An arginine on one of the target's helices, close to an exposed isoleucine, offered a binder both a positive charge to pair with and a long stem to lie against. The target was a bacterial protein annotated as a predicted transcriptional regulator, possibly a single domain of it, and the binder was a 93-residue minibinder. All structures and binding effects here were computed, and none was tested by experiment.

Target sequence: MRSQRSHKDRPLYMISVAAQLAGMHPQTLRIYERKRLIKPKRSAGNTRLYSDADIERLRLIQRLTQEEGINLAGVVRILELEDRIECLQAELEQARLELSQAERRLAMEIQRMRQSMRADIVHIPRGGIVRRGD

Starting binder sequence: EEYDYFNKEPEEKEITVNGKKYKLTIFPYKGKPPKTDPVLASSHIIVKGKEYLLVTFLENGKIYYYLWPANDDYDDDDIIEAISLEEAISKLQ

This is the structural model for those sequences.
């Protein structure tokens, strides 16, 4: 589940391509970076490179401003809340995995205890029929 | 170089800031911004032999002028913000 998000974070696009993919003027991307709405990575040559995740964020910003009429200050807040929700969802999933693993270990321990108790059935000779334990 | 969107035919403009004259060589953006884009206009300009990007930007019903060096080596904190072209030019170092 985590590798898909890692792939989306790879810096792939220069500003001209990123702008084209997002349907924006290239300089809008620079101004949005100044306003901390996006943070592209830098190449070894100090060139800005945008990821698929950056493109998705740019498209969301466009939708919030154009379709919902939200100003940029409000968009910043929405993006922060979405980042927090994503973090909380990851924490919840990790907690669920840890609980599932603990439940499986407990079930295995209970099964081991049951097998040990069955092995403790004692043969009792009484001059009659004796039940053989399993 | 990395901004091949601008016209190659320059326009000349002269402004006066604090009694000093500045000659601007302006290369307007070759394409038009999408109709709904907050960038209203952009230009590659030359002032005192140095190259800058000049952008007009619409935010909350107000027009802002953004000015920064034309290469990608500068920090985004080097972007000058102003309410007029004259103010933007006055902030150049």
């Amino acid at each position: 589940m985590r590798s898909q998000r890692s792939h989306k974070d790879r810096p792939l696009y220069m500003i001209s391509v990123a702008a084209q993919l997002a349907g924006m003027h290239p300089q809008t991307l620079r101004i949005y970076e100044r306003k901390r709405l996006i943070k592209p990575k830098r190449s070894a040559g100090n060139t800005r490179l945008y990821s698929d995740a950056d493109i998705e964020r740019l498209r969301l910003i466009q939708r919030l401003t154009q379709e919902e009429g939200i100003n940029l200050a409000g968009v910043v807040r929405i993006l922060e809340l979405e980042d927090r929700i994503e973090c909380l969802q990851a924490e919840l999933e990790q907690a669920r995995l840890e609980l599932s693993q603990a439940e499986r270990r407990l079930a295995m321990e209970i099964q081991r205890m049951r097998q040990s108790m069955r092995a403790d059935i004692v043969h009792i000779p009484r001059g009659g029929i004796v039940r053989r334990g399993d | 170089e990395e901004y091949d969107y601008f016209n190659k035919e320059p326009e000349e403009k002269e402004i006066t800031v604090n009694g000093k004259k500045y000659k601007l060589t302006i290369f307007p953006y070759k394409g038009k911004p999408p109709k709904t884009d907050p960038v209203l206009a952009s230009s590659h300009i030359i002032v005192k032999g140095k190259e800058y990007l000049l952008v007009t930007f619409l935010e909350n019903g107000k027009i802002y002028y953004y000015l920064w060096p034309a290469n990608d080596d500068y920090d985004d904190d080097d972007i000058i913000e102003a309410i007029s072209l004259e103010e933007a030019i006055s902030k150049l170092q």

That arginine was the target's R30, and the isoleucine its I31. Each mutant of the binder was made from the best design so far and compared with it.

The first mutant changed P to R at position 38 and S to Q at position 42. The loop proline had rested on target T28, while the strand serine grazed target H25 and Q27. Carrying these mutations, the binder was predicted to bind more weakly. Binder Q42 hydrogen-bonded to target Q27, but R38 found no stable partner and the binder shifted. Losing the rigid proline may have unsettled the loop, whose D37 let go of the target's H25 backbone.

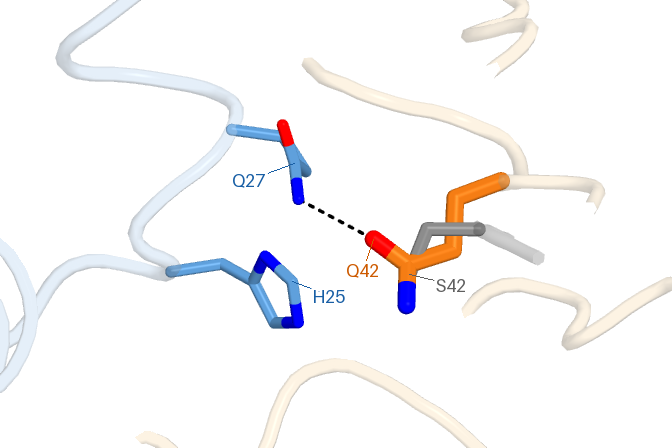
S to Q at position 42 beside target H25 and Q27, with the old side chain gray, the new one orange and target residues blue. In every panel, a dashed line is a polar contact in that particular model; a bond that most other predictions lack is treated as absent in the text.

Next came P to A at position 34, E to L at 59 and Y to M at 66. The proline had skimmed target G23 and H25, the glutamate had paired with target K35 and touched L72, and the tyrosine had covered target I31 and R34. What these mutations produced was weaker predicted binding. Binder L59 kept target L72 but could form no salt bridge, and binder M66 reached only target I31. Either loss could have mattered.

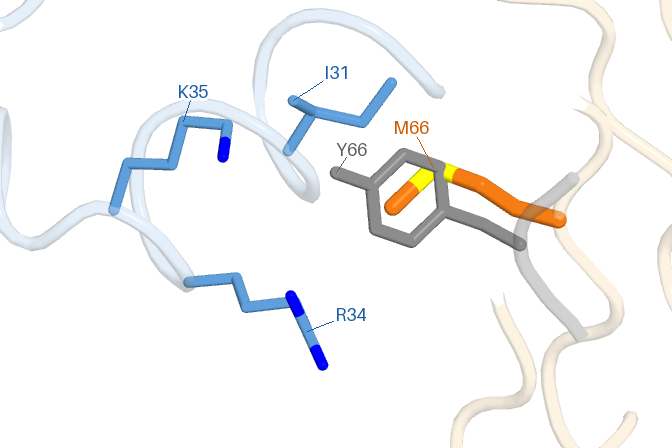
Y to M at position 66, with target I31, R34 and K35.

Another mutant combined L to I at position 53 with D to P at 76. The strand leucine had brushed target Q27, and the loop aspartate had lain against target R34 and the similarly charged E33. In summary, the pair was a predicted improvement and became the best design so far. Binder P76 kept those contacts without the charge, I53 remained peripheral, and the binder's backbone at 72 and 74 bonded to target R48. Relief of repulsion was a plausible cause, though not isolated.

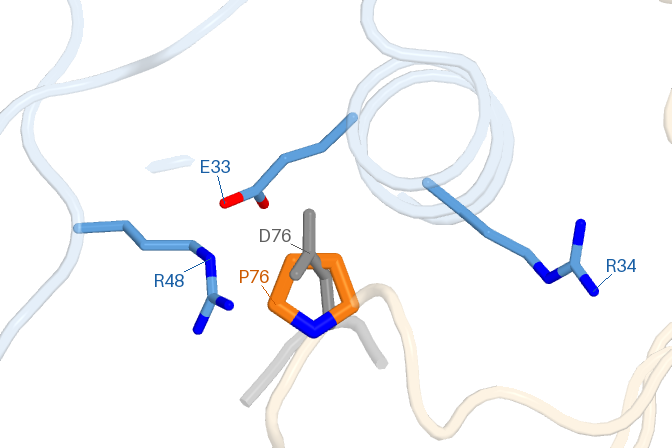
D to P at position 76, with target E33, R34 and R48.

P to D at position 76 was then tried with E to D at 81. The proline had sat on target E33 and R34, and the strand glutamate had paired with target K35. Against the target, this mutant was a predicted regression. Binder D76 again put negative charge near target E33, D81 switched to target R34, and binder D77 lost its salt bridge to target R36. This fitted the repulsion idea, although position 81 may have contributed.

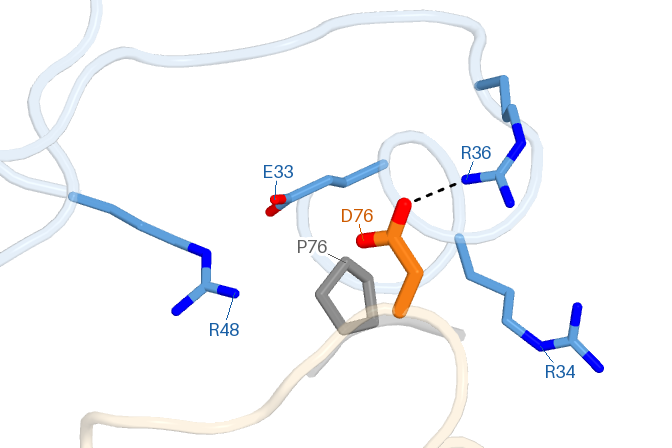
P to D at position 76, with target E33, R34, R36 and R48.

Two strand mutations followed, E to D at position 59 and W to M at 68. The glutamate had contacted target K35 and L72, and the tryptophan target Q27 and R30. When both were made, predicted binding went up, and they were carried forward. The shorter D59 gave up the salt bridge, settled against target N71 and hydrogen-bonded to the target's L72 backbone. Binder M68 lay on target R30 and I31, where a flexible nonpolar chain perhaps fitted better than a bulky ring.

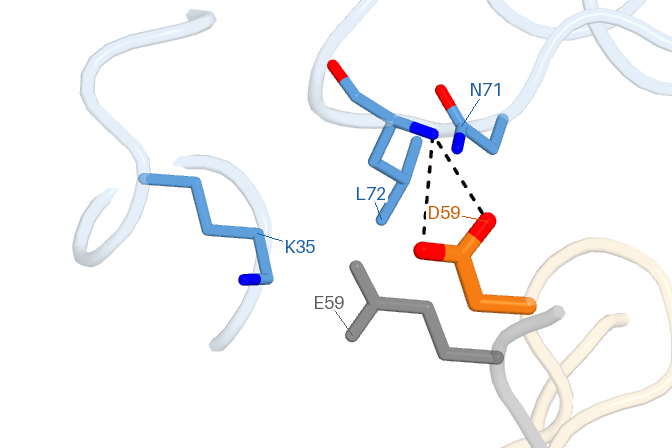
E to D at position 59, with target K35, N71 and L72.

The next mutant had T to N at position 36 and D to E at 59. The loop threonine had touched target Q66 with a backbone hydrogen bond, and the aspartate had engaged target N71 and L72. These mutations left predicted binding about as it was and were not kept. Binder N36 preserved the threonine's contacts, while E59 traded the backbone bond for the salt bridge to target K35. The two acids seemed comparable, hinting that methionine 68 had supplied the previous gain.

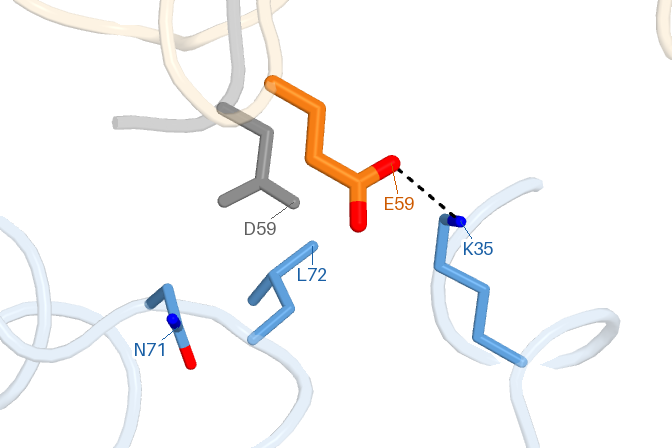
D to E at position 59, with target K35, N71 and L72.

Three loop mutations came together: D to M at position 37, Y to F at 74 and I to K at 79. The aspartate had hydrogen-bonded to target H25 and T28, the tyrosine had bonded to target R30, R42 and R48, and the isoleucine had rested on target R30 and R34. With them, the binder was probably far weaker. No reliable bound arrangement emerged, so new contacts could not be read. Removing polar groups while placing a lysine near arginines could have been costly on both counts.

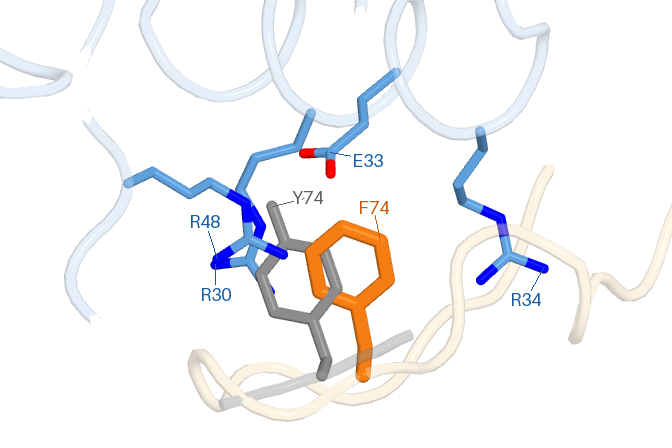
Y to F at position 74, with target R30, E33, R34 and R48.

Then came P to I at position 69, D to E at 72 and I to Y at 79. The proline had just reached target R30, the aspartate's backbone had bonded to target R48, and the isoleucine had lain across target R30 and R34, with a backbone bond to R34. The combination produced weaker binding in the prediction. Binder I69 gained a backbone bond to target R30 and E72 kept its own, but Y79 only leaned on target R34. The ring may have fitted poorly, since binder Y66 also lost that arginine.

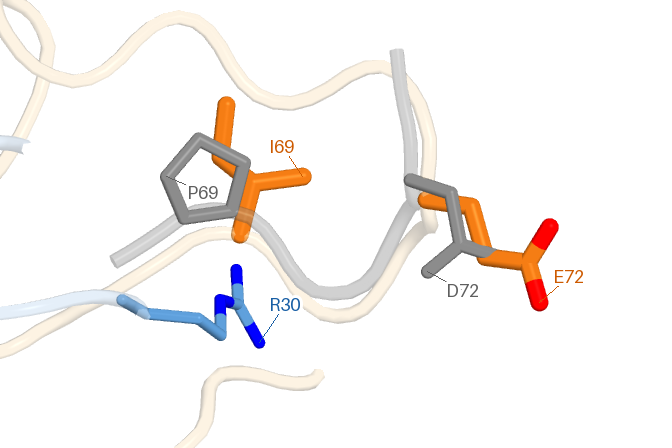
D to E at position 72 and P to I at 69, with target R30.

I to L at position 53 was paired with I to R at 79. The former isoleucine had touched target Q27, the latter target R30 and R34. The predicted result was a large setback, with no dependable model of the complex. Leucine had been accommodated at 53 in the starting design, so suspicion fell on the new arginine, which the target's own arginines would likely repel.

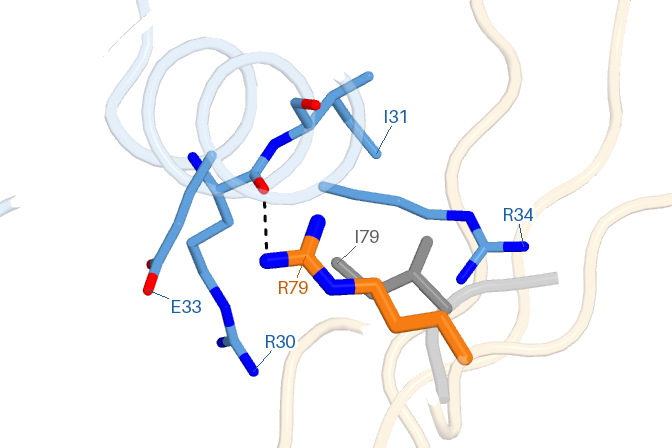
I to R at position 79, with target R30, I31, E33 and R34.

Another mutant carried T to N at position 36, D to E at 72 and D to S at 73. The first two residues had used their backbones to bond to target Q66 and R48 respectively, and D73 had hydrogen-bonded to target N46. The prediction registered essentially no change, and the mutant was set aside. Both backbone bonds survived, while S73 only skirted target R42 and N46. Bonds made by the main chain can often tolerate a similar side chain.

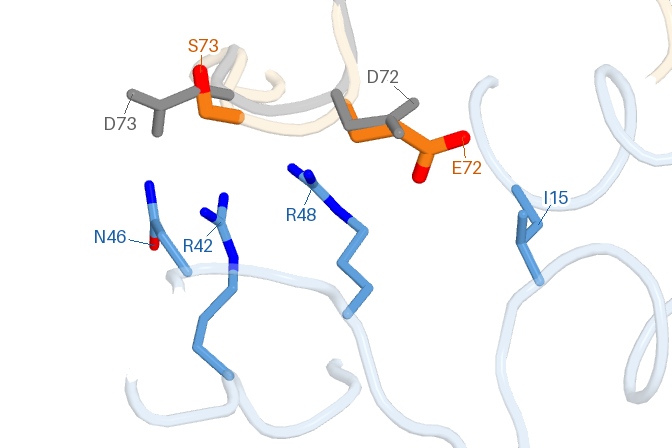
D to E at position 72 and D to S at 73, with target I15, R42, N46 and R48.

D to N at position 37 came with I to M at 79. The aspartate had touched target M24 and hydrogen-bonded to H25 and T28, and the isoleucine had covered target R30 and R34. Once these were made, expected binding went down. Binder N37 lost those bonds, and binder D59 lost its bond to target L72, yet M79 kept the isoleucine's contacts and added target I31. The loosened loop might have been responsible, but the contacts could not apportion the loss.

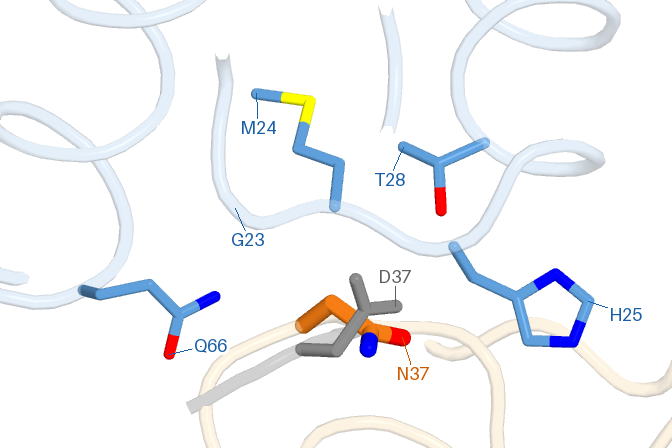
D to N at position 37, with target G23, M24, H25, T28 and Q66.

The next pair was F to N at position 57 and N to D at 60. The strand phenylalanine had spanned target T28, I31 and L72, and the loop asparagine had touched target N71. These mutations weakened predicted binding. Binder D60 added a hydrogen bond to target N71, but N57 retained only target I31. A small polar side chain probably covered this largely nonpolar patch poorly.

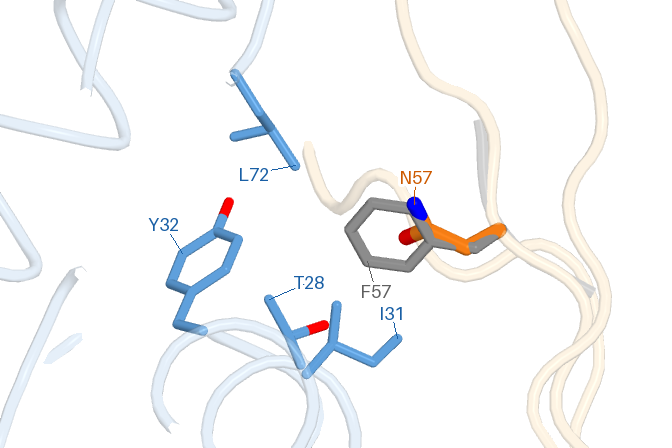
F to N at position 57, with target T28, I31, Y32 and L72.

F to N at position 57 was also combined with P to A at 69, replacing the ring over target T28, I31 and L72 and the proline at the edge of target R30. Carrying this pair, the binder was expected to be much weaker. Binder N57 again reached only target I31, and A69 made a backbone bond to target R30 while binder Y74 lost its bond there. The repeated decline pointed toward the missing ring, though the contacts did not explain its greater size here.

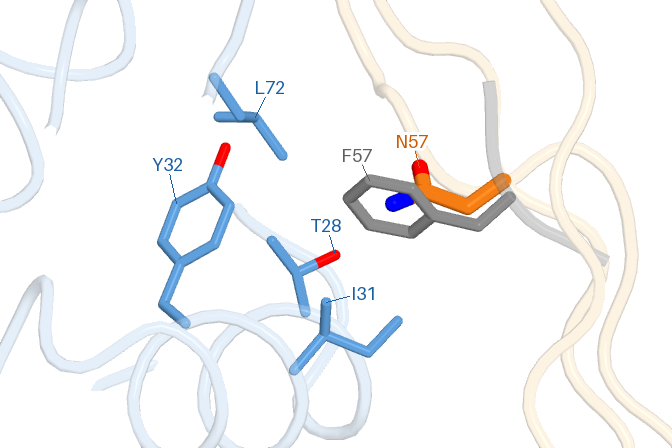
F to N at position 57, with target T28, I31, Y32 and L72.

A further mutant joined T to N at position 36, D to N at 37 and Y to D at 74. The threonine had contacted target Q66, the aspartate target M24, H25 and T28, and the tyrosine target R30, R42 and R48. What the three produced was tighter predicted binding, making this the best design so far. Binder D74 formed salt bridges with target R30 and R48, N36 held target Q66, and N37 made little contact. An acid between arginines was the likeliest source of the gain, since the other mutations had appeared only in neutral or weaker mutants, but it was never tested alone.

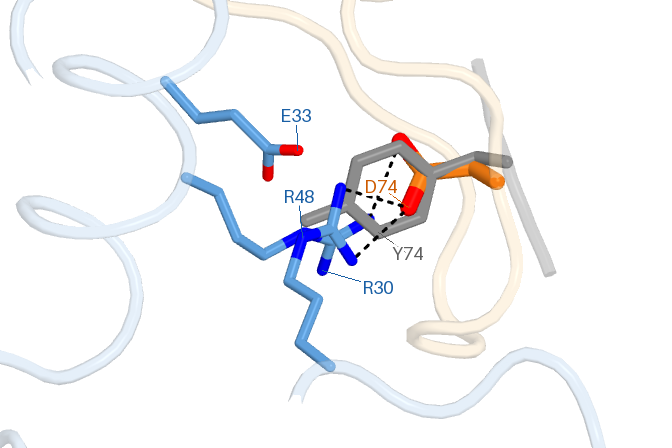
Y to D at position 74, with target R30, E33 and R48.

Y to K at position 66 and M to Q at 68 followed. The tyrosine had covered target I31 and R34, and the methionine target Q27, R30 and I31. Overall, this was a large predicted setback, and the binder could not be placed with confidence. Polar replacements presumably covered target I31 badly, and the lysine brought positive charge toward target R34.

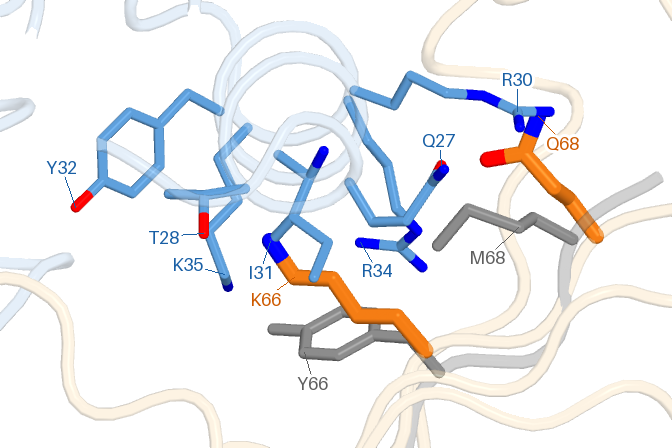
M to Q at position 68 and Y to K at 66, laid onto the earlier design's pose, with target Q27, T28, R30, I31, Y32, R34 and K35.

Then Y to Q at position 66 accompanied D to R at 72. The tyrosine had lain on target I31 and R34, and the aspartate's backbone had bonded to target R48. Relative to the best design so far, this was a steep predicted regression, with no trustworthy bound structure. Loss of the ring, a charge reversal beside the target's arginines, or both could have been responsible.

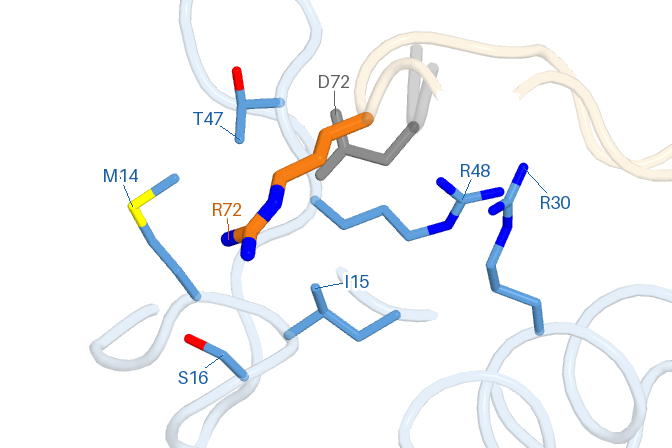
D to R at position 72, with target M14, I15, S16, R30, T47 and R48.

At the binder's N-terminus, E to Q at position 1 and Y to Q at 3 replaced residues with no lasting target contact. With both made, predicted binding stayed about level, and neither was kept. The glutamines found no steady partners either, which probably explained the indifference.

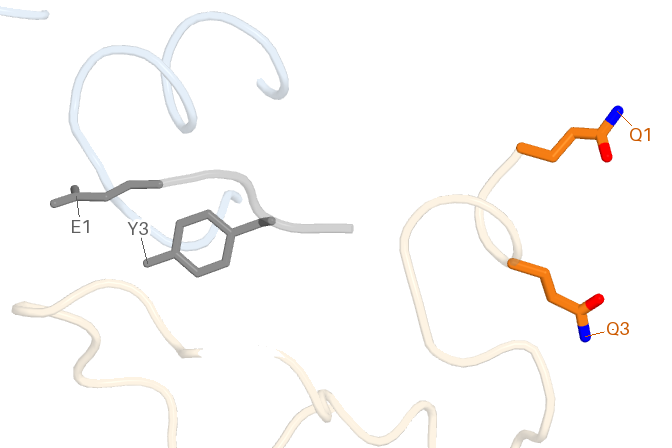
Y to Q at position 3 and E to Q at 1, with the old binder laid onto the new pose and no target residue close enough to draw.

E to D at position 2 was tried with Y to L at 66. The glutamate had had no regular partner, whereas the tyrosine had covered target I31 and R34. The pair weakened modeled binding. Binder D2 remained unengaged, and L66 touched target I31 but missed R34, as methionine had. Nonpolar character alone seemed insufficient without the ring's reach.

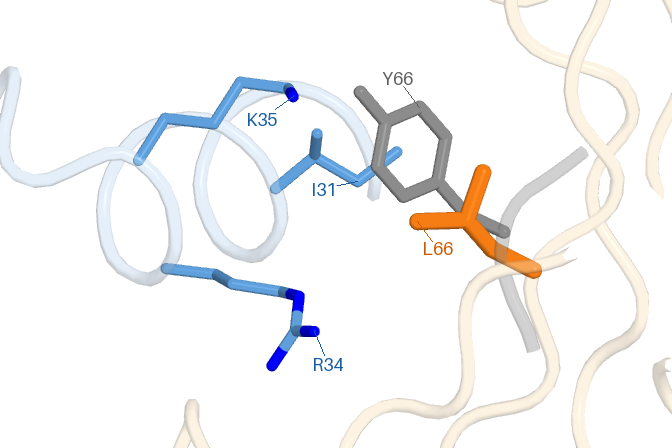
Y to L at position 66, with target I31, R34 and K35.

The best design overall carried N36, N37, I53, D59, M68, D74 and P76 in place of the starting residues. It was predicted to bind far better than the starting design, with a confidently modeled interface.

Final binder sequence: EEYDYFNKEPEEKEITVNGKKYKLTIFPYKGKPPKNNPVLASSHIIVKGKEYILVTFLDNGKIYYYLMPANDDDDPDDIIEAISLEEAISKLQ

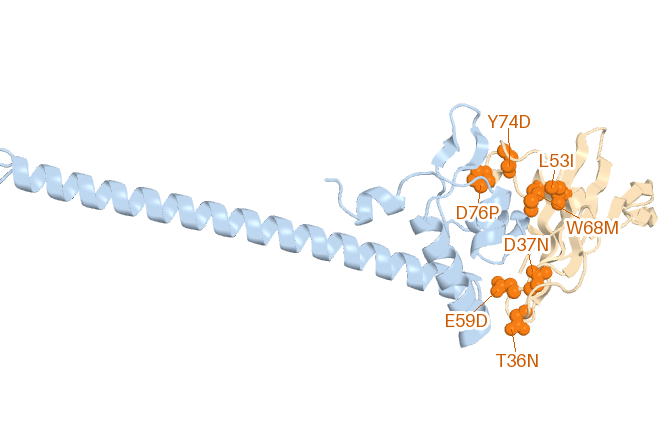
The whole final complex, with the target pale blue, the binder pale orange and side chains that differ from the start as orange spheres.

For this target, the predictions favored nonpolar cover around its I31, bordered by acids facing its basic residues. The cover came from binder F57 across target T28, I31 and L72, binder Y66 across target I31 and R34, flexible binder M68 against target Q27, R30 and I31, and binder I79 along target R30 and R34. Binder D74 paired with target R30 and R48, binder D77 with target R36, and binder E81 with target K35. Either acid served at position 59, while position 76 appeared to prefer uncharged proline beside target E33.

The predictions disfavored mutants that lost the aromatic ring at 57 or 66, replaced isoleucine at 79, or returned an acid to 76. They were especially poor when positive charge arrived at 66, 72 or 79, near the target's arginines. Because mutations always came in groups, these preferences remained inferences, firmest where the same pattern recurred with different partners.